# Fitting a minibinder to a NadR-type adenylyltransferase

The binder covers a surface of loops and short stretches of helix on a NadR-type nicotinamide-nucleotide adenylyltransferase from Betaproteobacteria. This surface mixes aromatic rings, charged side chains and exposed backbone. All structures and changes in binding described here are computed, not measured.

Target (possibly one domain of the protein): MSGRLVALLGAECTGKSTLAEALAAHLDAGLVTEYLREWCAAHGRTPQRHEQAHIATEQAARIEAATRAHELVICDTTPLITALCSEHYFDDDSLTASAVAFQRRCEVTLLCAPDLPWQADGFQRDGPEVRARFDARLRATLAGHGLPWVDIRGDDGSRLAQALGAIR

Starting binder, 76 residues: MSKVEEAKKLKEELEERAKNGDADERGAVKMAVDGLFGPEEYLEENAEKIVELLKKGLKEENLADLRELHYKFSNQ

The two are predicted to dock like this:
């Protein structure tokens, strides 16, 4: 069986992971979390330029594995985020074409807006201006490649209702 | 000079040095700047610790090593 893919994308501090967990629980769906967090914890640092391809590939592989075990898979990020980070931090667009191809396989893309209060968290804590620029870049990439998305905004309850509505 | 002003001065010094660095050095500095110079309130609350972090980064022979320092700072 090849499970349906729902992608959650967004800049830092947009409640993406919280929504992904709630959505997977409500739908009894598979959940694929962000591999980058695991990688950083194991290495004690963020990845360098040459390590980005591995991060993107492993994220994709985990999603692929989940589609073989679940009829519906909720993806807390996709390789597209890694590709955009690689462009932003390293001026390296080598991951973009494959990340876009992967993203096109997603039945639904939920874009979490940067409308929640900024707060410091974990390993990457972009401020509000950077968050807004990343959000704009993500939207431009999706639009430029003809990849549709559904805007997700508001508080936790509102966001969950919007996400559930978009999936069916 | 306040700690906030000192941090901003060290930020400029890091950015200037990174101009002549490789992609990993520039990326590490960009990531640190993006994260550490968030809302003014965050900067004000953490200015002393940020100054200490940036000073350690400037002492590194390779600015890419700031990546580990920044990660450890963010997870303390």
């Amino acid at each position: 069986m090849s499970g349906r893919l729902v992608a959650l994308l967004g800049a830092e501090c947009t409640g993406k992971s919280t929504l992904a967990e709630a959505l997977a629980a409500h739908l009894d769906a598979g959940l694929v979390t962000e591999y980058l967090r695991e990688w950083c914890a194991a290495h004690g640092r963020t990845p360098q330029r040459h390590e980005q391809a591995h991060i993107a590939t492993e994220q994709a592989a985990r999603i692929e594995a989940a589609t073989r075990a679940h009829e519906l898979v909720i993806c807390d990020t996709t390789p597209l985020i890694t590709a955009l980070c690689s462009e932003h931090y390293f001026d390296d667009d080598s991951l973009t074409a494959s990340a876009v191809a992967f993203q096109r396989r997603c039945e639904v893309t939920l874009l979490c807006a940067p409308d929640l209060p900024w707060q410091a968290d974990g390993f990457q804590r972009d401020g509000p201006e950077v968050r807004a620029r990343f959000d704009a870049r993500l939207r431009a990439t999706l639009a430029g490649h003809g990849l549709p998305w559904v805007d997700i905004r508001g508080d936790d309850g509102s966001r969950l209702a919007q996400a559930l509505g978009a999936i069916r | 000079m306040s700690k906030v002003e000192e941090a901003k001065k060290l930020k400029e010094e890091l950015e200037e040095r990174a101009k002549n660095g490789d992609a990993d050095e520039r990326g590490a500095v960009k990531m640190a700047v993006d994260g550490l110079f968030g809302p003014e309130e965050y900067l004000e609350e953490n200015a002393e610790k940020i100054v200490e972090l940036l000073k350690k980064g400037l002492k590194e022979e390779n600015l890419a090593d700031l990546r580990e320092l920044h990660y450890k700072f963010s997870n303390q």

Helix 2 of the binder runs from target Q48 and R49, past H88 and Y89, to V130. Binder P39 and Y42 rest against target W118, and helix 4 lies along target C40 and the loop from G44 to P47. Substitutions always refer to the binder, and each step is compared with the baseline, the best design so far.

## Step 1: A23V/S74M

A23V/S74M is predicted to be advantageous. Both original side chains are small and only graze the target. On helix 2, V23 now meets target R49 and F90, while on helix 4, M74 lies against target G122 and R125. Binder R67 loses its hydrogen bond to the target P47 backbone, but the added nonpolar contact probably outweighs this. The pair enters the baseline together.

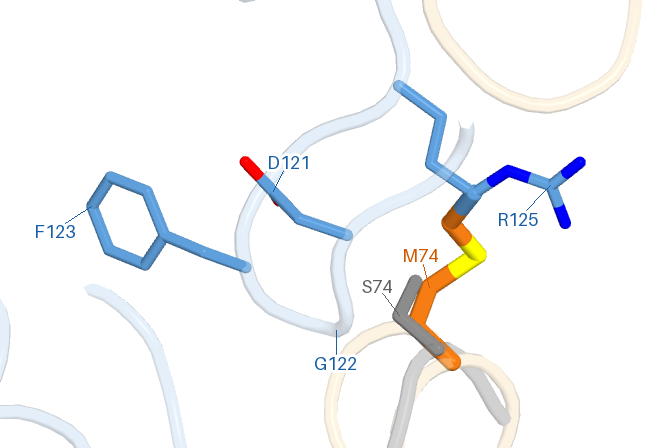
S74M near target G122, F123 and R125, with the old side chain gray, the new one orange and target residues blue. Throughout, dashed lines are the polar contacts of just the one model drawn; only those that persist from model to model count as bonds in the text.

## Step 2: G35D/R67Q/Y71F

G35D/R67Q/Y71F is expected to help. On helix 4, R67 hydrogen-bonds to target T46 and touches P47 and F90. Q67 keeps the T46 bond and also engages the backbone of T46 and P47, a role well suited to an amide. F71 sheds the tyrosine hydroxyl but still covers target C40, G44 and R45.

On helix 2, D35 places a negative charge near target D126, so it may simply be carried along by the others. Binder D34 loses a backbone bond to target G127, while M31 trades target T46 and Q124 for F90. All three substitutions join the baseline.

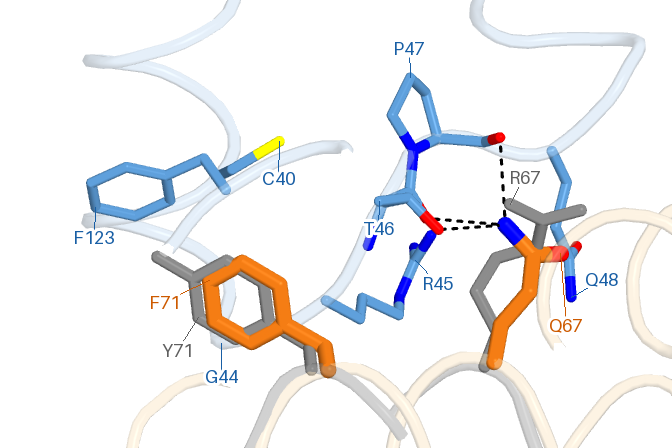
Y71F and R67Q beside target C40 and the stretch from G44 to Q48.

## Step 3: K30T/M31L/D34R

The helix 2 combination K30T/M31L/D34R is predicted to be severely damaging. K30 touches target H88 and Y89 and hydrogen-bonds to the H88 backbone, whereas the shorter T30 reaches only Y89. L31 keeps target Y89 but loses F90. R34 exchanges the aspartate's salt bridge with target R133 for one with D126. That new pairing apparently cannot offset the losses, and the baseline stands.

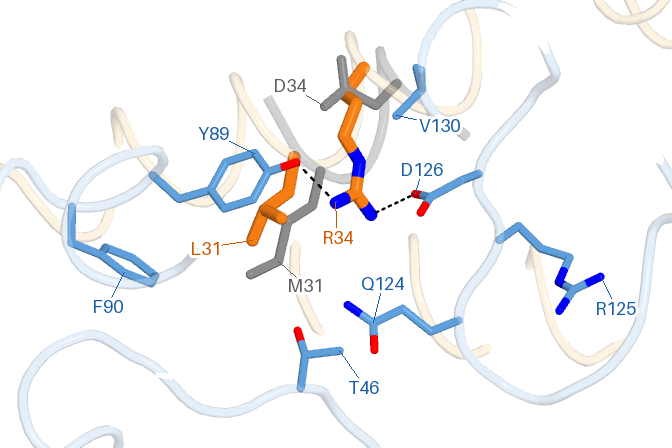
D34R and M31L with target Y89, F90, D126 and V130.

## Step 4: V23Y/D35Q/Y42F

V23Y/D35Q/Y42F is expected to hurt. Y23 keeps target R49 and extends to D91, and Q35 replaces the like-charge approach to target D126 with a hydrogen bond. On helix 3, however, F42 no longer holds the contact that tyrosine makes with target W118. This loss may be responsible, although the three effects cannot be separated. None is retained.

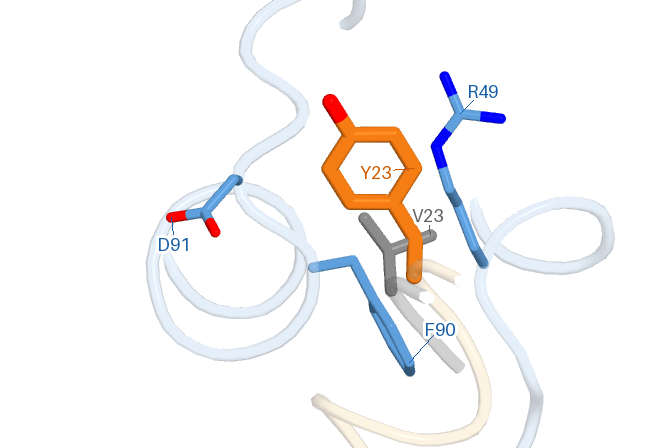
V23Y beside target R49, F90 and D91.

## Step 5: D34E/F71V

With D34E/F71V, the predicted damage is large. Glutamate preserves the charge of D34 but loses its hydrogen bond to target Y89, its contact with V130 and its salt bridge to R133. Valine, much smaller than phenylalanine, falls away from target C40, G44 and R45. The whole binder shifts, and its P39 leaves target W118. Keeping charge or hydrophobicity seems insufficient when shape changes. The baseline remains.

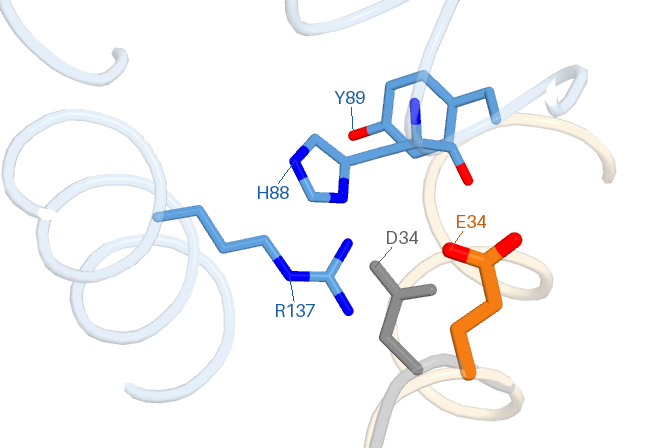
D34E near target H88, Y89 and R137, with the old binder laid onto the new pose.

## Step 6: D24G/F71L

D24G/F71L is expected to hurt badly and is set aside. On helix 2, D24 normally lies against target Q48 and hydrogen-bonds to the R49 backbone. Glycine has no side chain for this work, and leucine lacks the flat ring of F71. The variant cannot be placed reliably on the target, so weakening at both sites is only an inference.

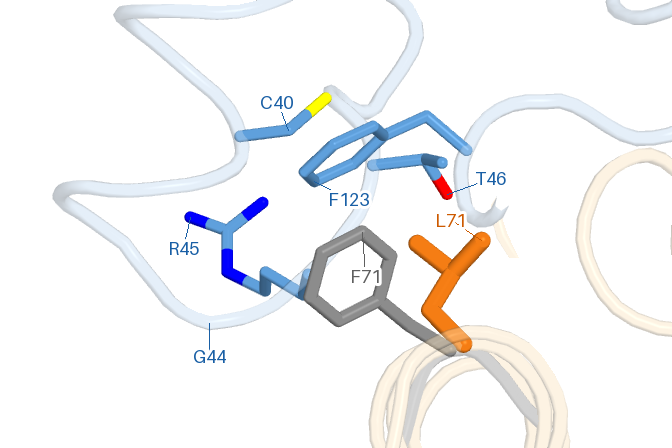
F71L near target C40, G44 and R45, with the variant laid onto the earlier design's pose.

## Step 7: D24L/M31Q

A heavy penalty is predicted for D24L/M31Q. Leucine resembles aspartate in shape, but its side chain cannot hydrogen-bond to the target R49 backbone. Glutamine puts a polar amide where methionine meets the rings of target Y89 and F90. Either mismatch could matter, but no dependable binding arrangement emerges to show which. The baseline is unchanged.

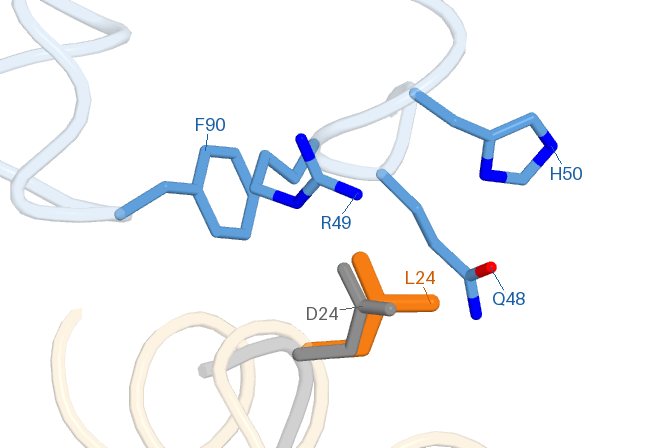
D24L near target Q48 and R49, with the variant laid onto the earlier design's pose.

## Step 8: D24Y/G27Y/M31I

D24Y/G27Y/M31I is predicted to be highly damaging and is discarded. Besides removing the D24 carboxylate and replacing flexible M31 with a branched residue, it introduces a large ring where G27 skims target Y89 and F90. Crowding along this face of helix 2 is plausible, though the binder's placement is too uncertain to confirm it.

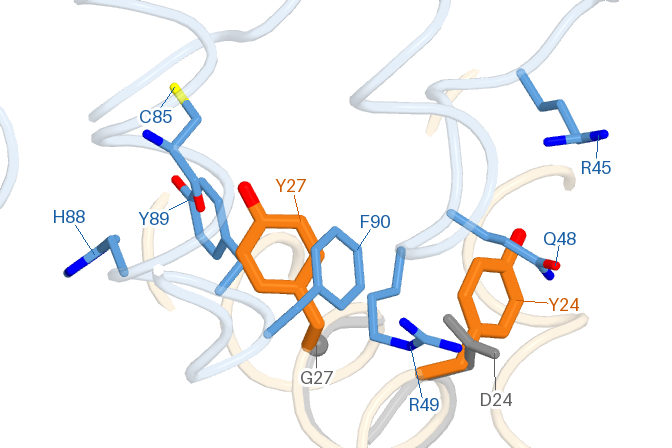
D24Y and G27Y near target R49, Y89 and F90, with the variant laid onto the earlier design's pose.

## Step 9: Q67K/E68D/K72A

On helix 4, Q67K/E68D/K72A is expected to hurt considerably. K67 gives up the glutamine's hydrogen bonds to target T46 and P47 and brings a positive charge close to R45. D68 still touches target R45, as E68 does, and A72 loses only a glancing contact with G44. Position 67 is therefore the likeliest cause. The baseline holds.

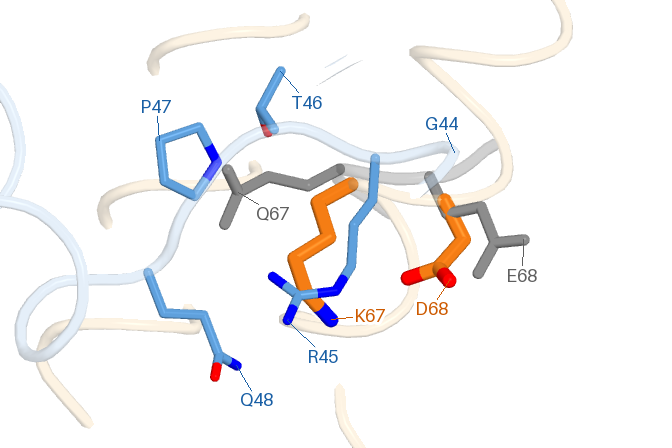
Q67K and E68D along the target loop from G44 to Q48.

## Step 10: M31R/D34S

M31R/D34S is predicted to be very damaging. R31 forms a salt bridge with target E12 and a hydrogen bond to Y89, but loses the methionine's contact with F90. S34 bonds to target D126 in place of the aspartate's links to Y89, V130 and R133. The new polar contacts appear to be poor replacements, and the pair is dropped.

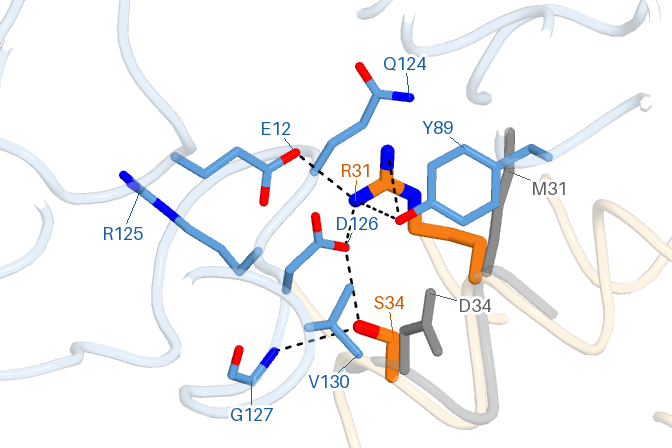
D34S and M31R with target E12, Y89, D126 and V130.

## Step 11: D34Y/E68D/K72E

D34Y/E68D/K72E is expected to hurt greatly. Y34 lies against target V130, R133 and R137 and hydrogen-bonds to the F134 backbone, but lacks the Y89 bond and R133 salt bridge. Binder K30 leaves target H88 and pairs with D91, while binder P39 loses target W118. Since contacts at 68 and 72 change little, the disruption probably stems from the tyrosine. The baseline stays.

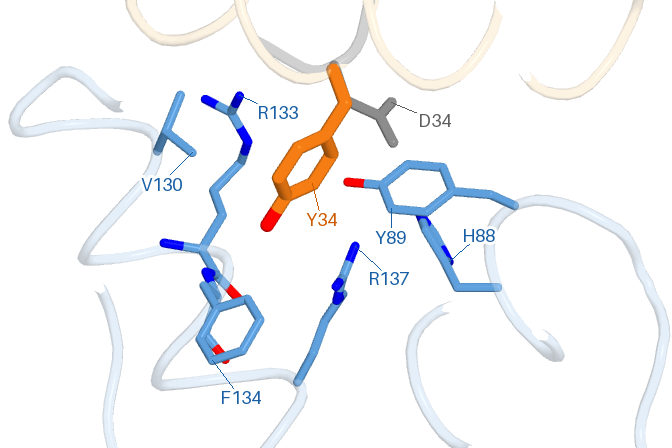
D34Y near target V130, R133, F134 and R137, with the old binder laid onto the new pose.

## Step 12: A64R/Q67E

The prediction for A64R/Q67E is strongly damaging. On helix 4, R64 merely brushes target Q48, as alanine does. E67 keeps a hydrogen bond to target T46 but loses those to the T46 and P47 backbone. Unlike an amide, a carboxylate cannot donate to backbone carbonyls, which may explain the loss. Neither substitution is kept.

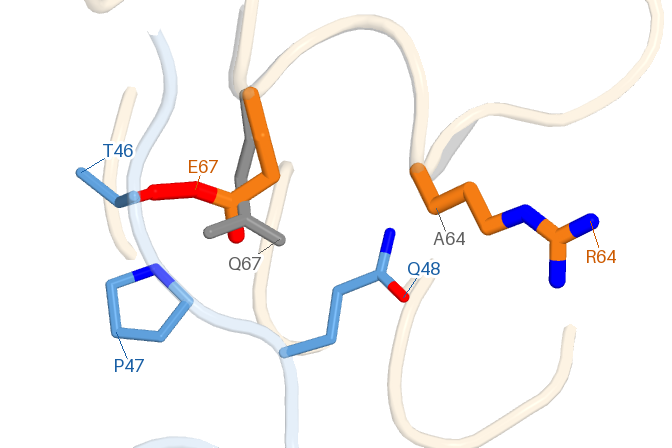
Q67E and A64R beside target T46, P47 and Q48.

## Step 13: D34Y/N75A

D34Y/N75A is predicted to be damaging. Here Y34 settles against target H88, Y89, D126 and V130, again without the R133 salt bridge, and binder K30 again loses target H88. A75 gives up only a faint contact with target F123. The penalty is smaller than in step 11, but in both settings the ring seems a poor substitute for aspartate. The baseline is retained.

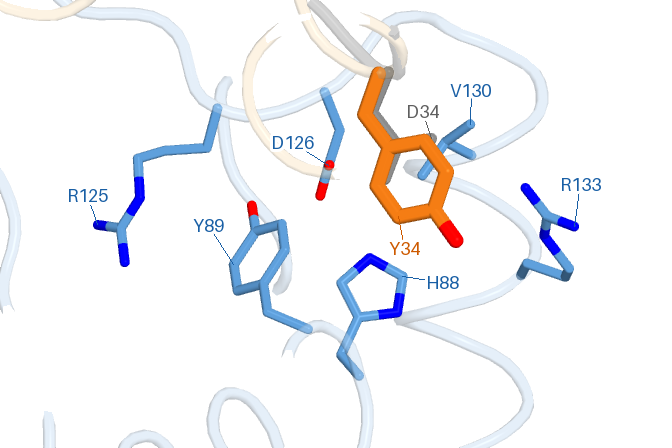
D34Y among target H88, Y89, D126 and V130.

## Step 14: D24S/E68R

D24S/E68R is expected to hurt. Although polar, serine does not reproduce the aspartate's contact with target Q48 or its bond to the R49 backbone, and neighboring binder V23 also loses R49. R68 has only slight contact with target R45, which E68 lies against, perhaps because both arginines are positive. The pair is not adopted.

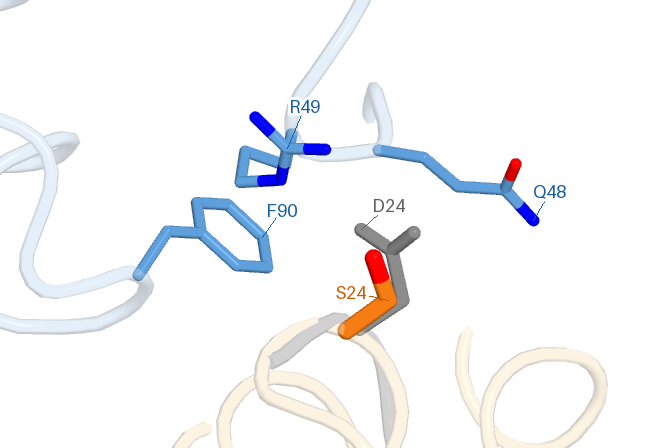
D24S near target Q48, R49 and F90.

## Step 15: D24G/A64E/Q67N

D24G/A64E/Q67N is predicted to be damaging. G24 loses the bond to the target R49 backbone, and the shorter amide of N67 holds target T46 but misses P47. E64 gains contact with target Q48, including a hydrogen bond through its own backbone. That gain and the surviving F71 may explain why D24G fares less badly here than in step 6. The baseline does not change.

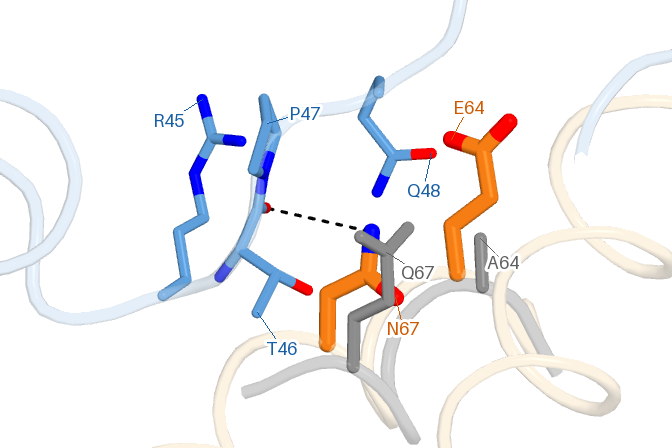
Q67N and A64E beside target T46, P47 and Q48.

## Step 16: G27A/M31E

G27A/M31E is expected to hurt severely and is not carried forward. A27 makes fuller contact with target Y89 and F90 than glycine does. E31 hydrogen-bonds to target T46 and still touches Y89, but loses F90, while binder E68 loses target R45. A charge beside these aromatic rings is probably costly, although the added methyl at 27 could also contribute.

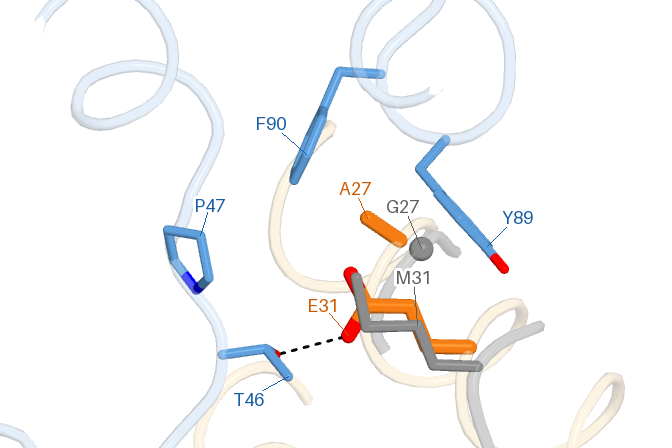
M31E and G27A with target T46, Y89 and F90.

## What the target wants from a binder

The best design is the baseline from step 2, carrying A23V/G35D/R67Q/Y71F/S74M. Its modelled interface is confident, and it is predicted to bind far better than the starting design.

Final binder: MSKVEEAKKLKEELEERAKNGDVDERGAVKMAVDDLFGPEEYLEENAEKIVELLKKGLKEENLADLQELHFKFMNQ

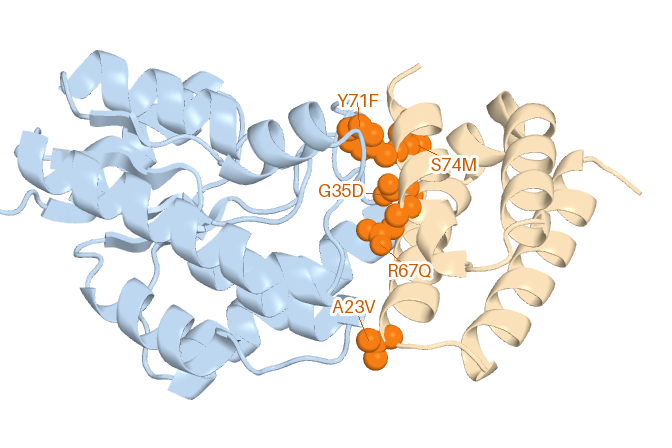
The final complex, with the target pale blue, the binder pale orange and side chains that differ from the start as orange spheres.

Every variant combines substitutions, so preferences at single positions are inferred. The predictions favor polar groups of the proper length at three binder positions: aspartate at 24 for the target R49 backbone, aspartate at 34 for target Y89 and R133, and glutamine at 67 for target T46 and P47.

Around these, they favor close nonpolar contact: M31 against target Y89 and F90, an aromatic ring at 71 over target C40, G44 and R45, and V23 and M74 against target R49 and R125. Binder K30 supplies the reach to target H88, and P39 and Y42 cover target W118. Binder D35, close to a like charge, has no demonstrated benefit.

The predictions disfavor replacing either aspartate at 24 or 34, introducing charge at 31 or 67, shrinking 71, and possibly enlarging G27. New salt bridges and hydrogen bonds do not rescue the variants that give up these established contacts.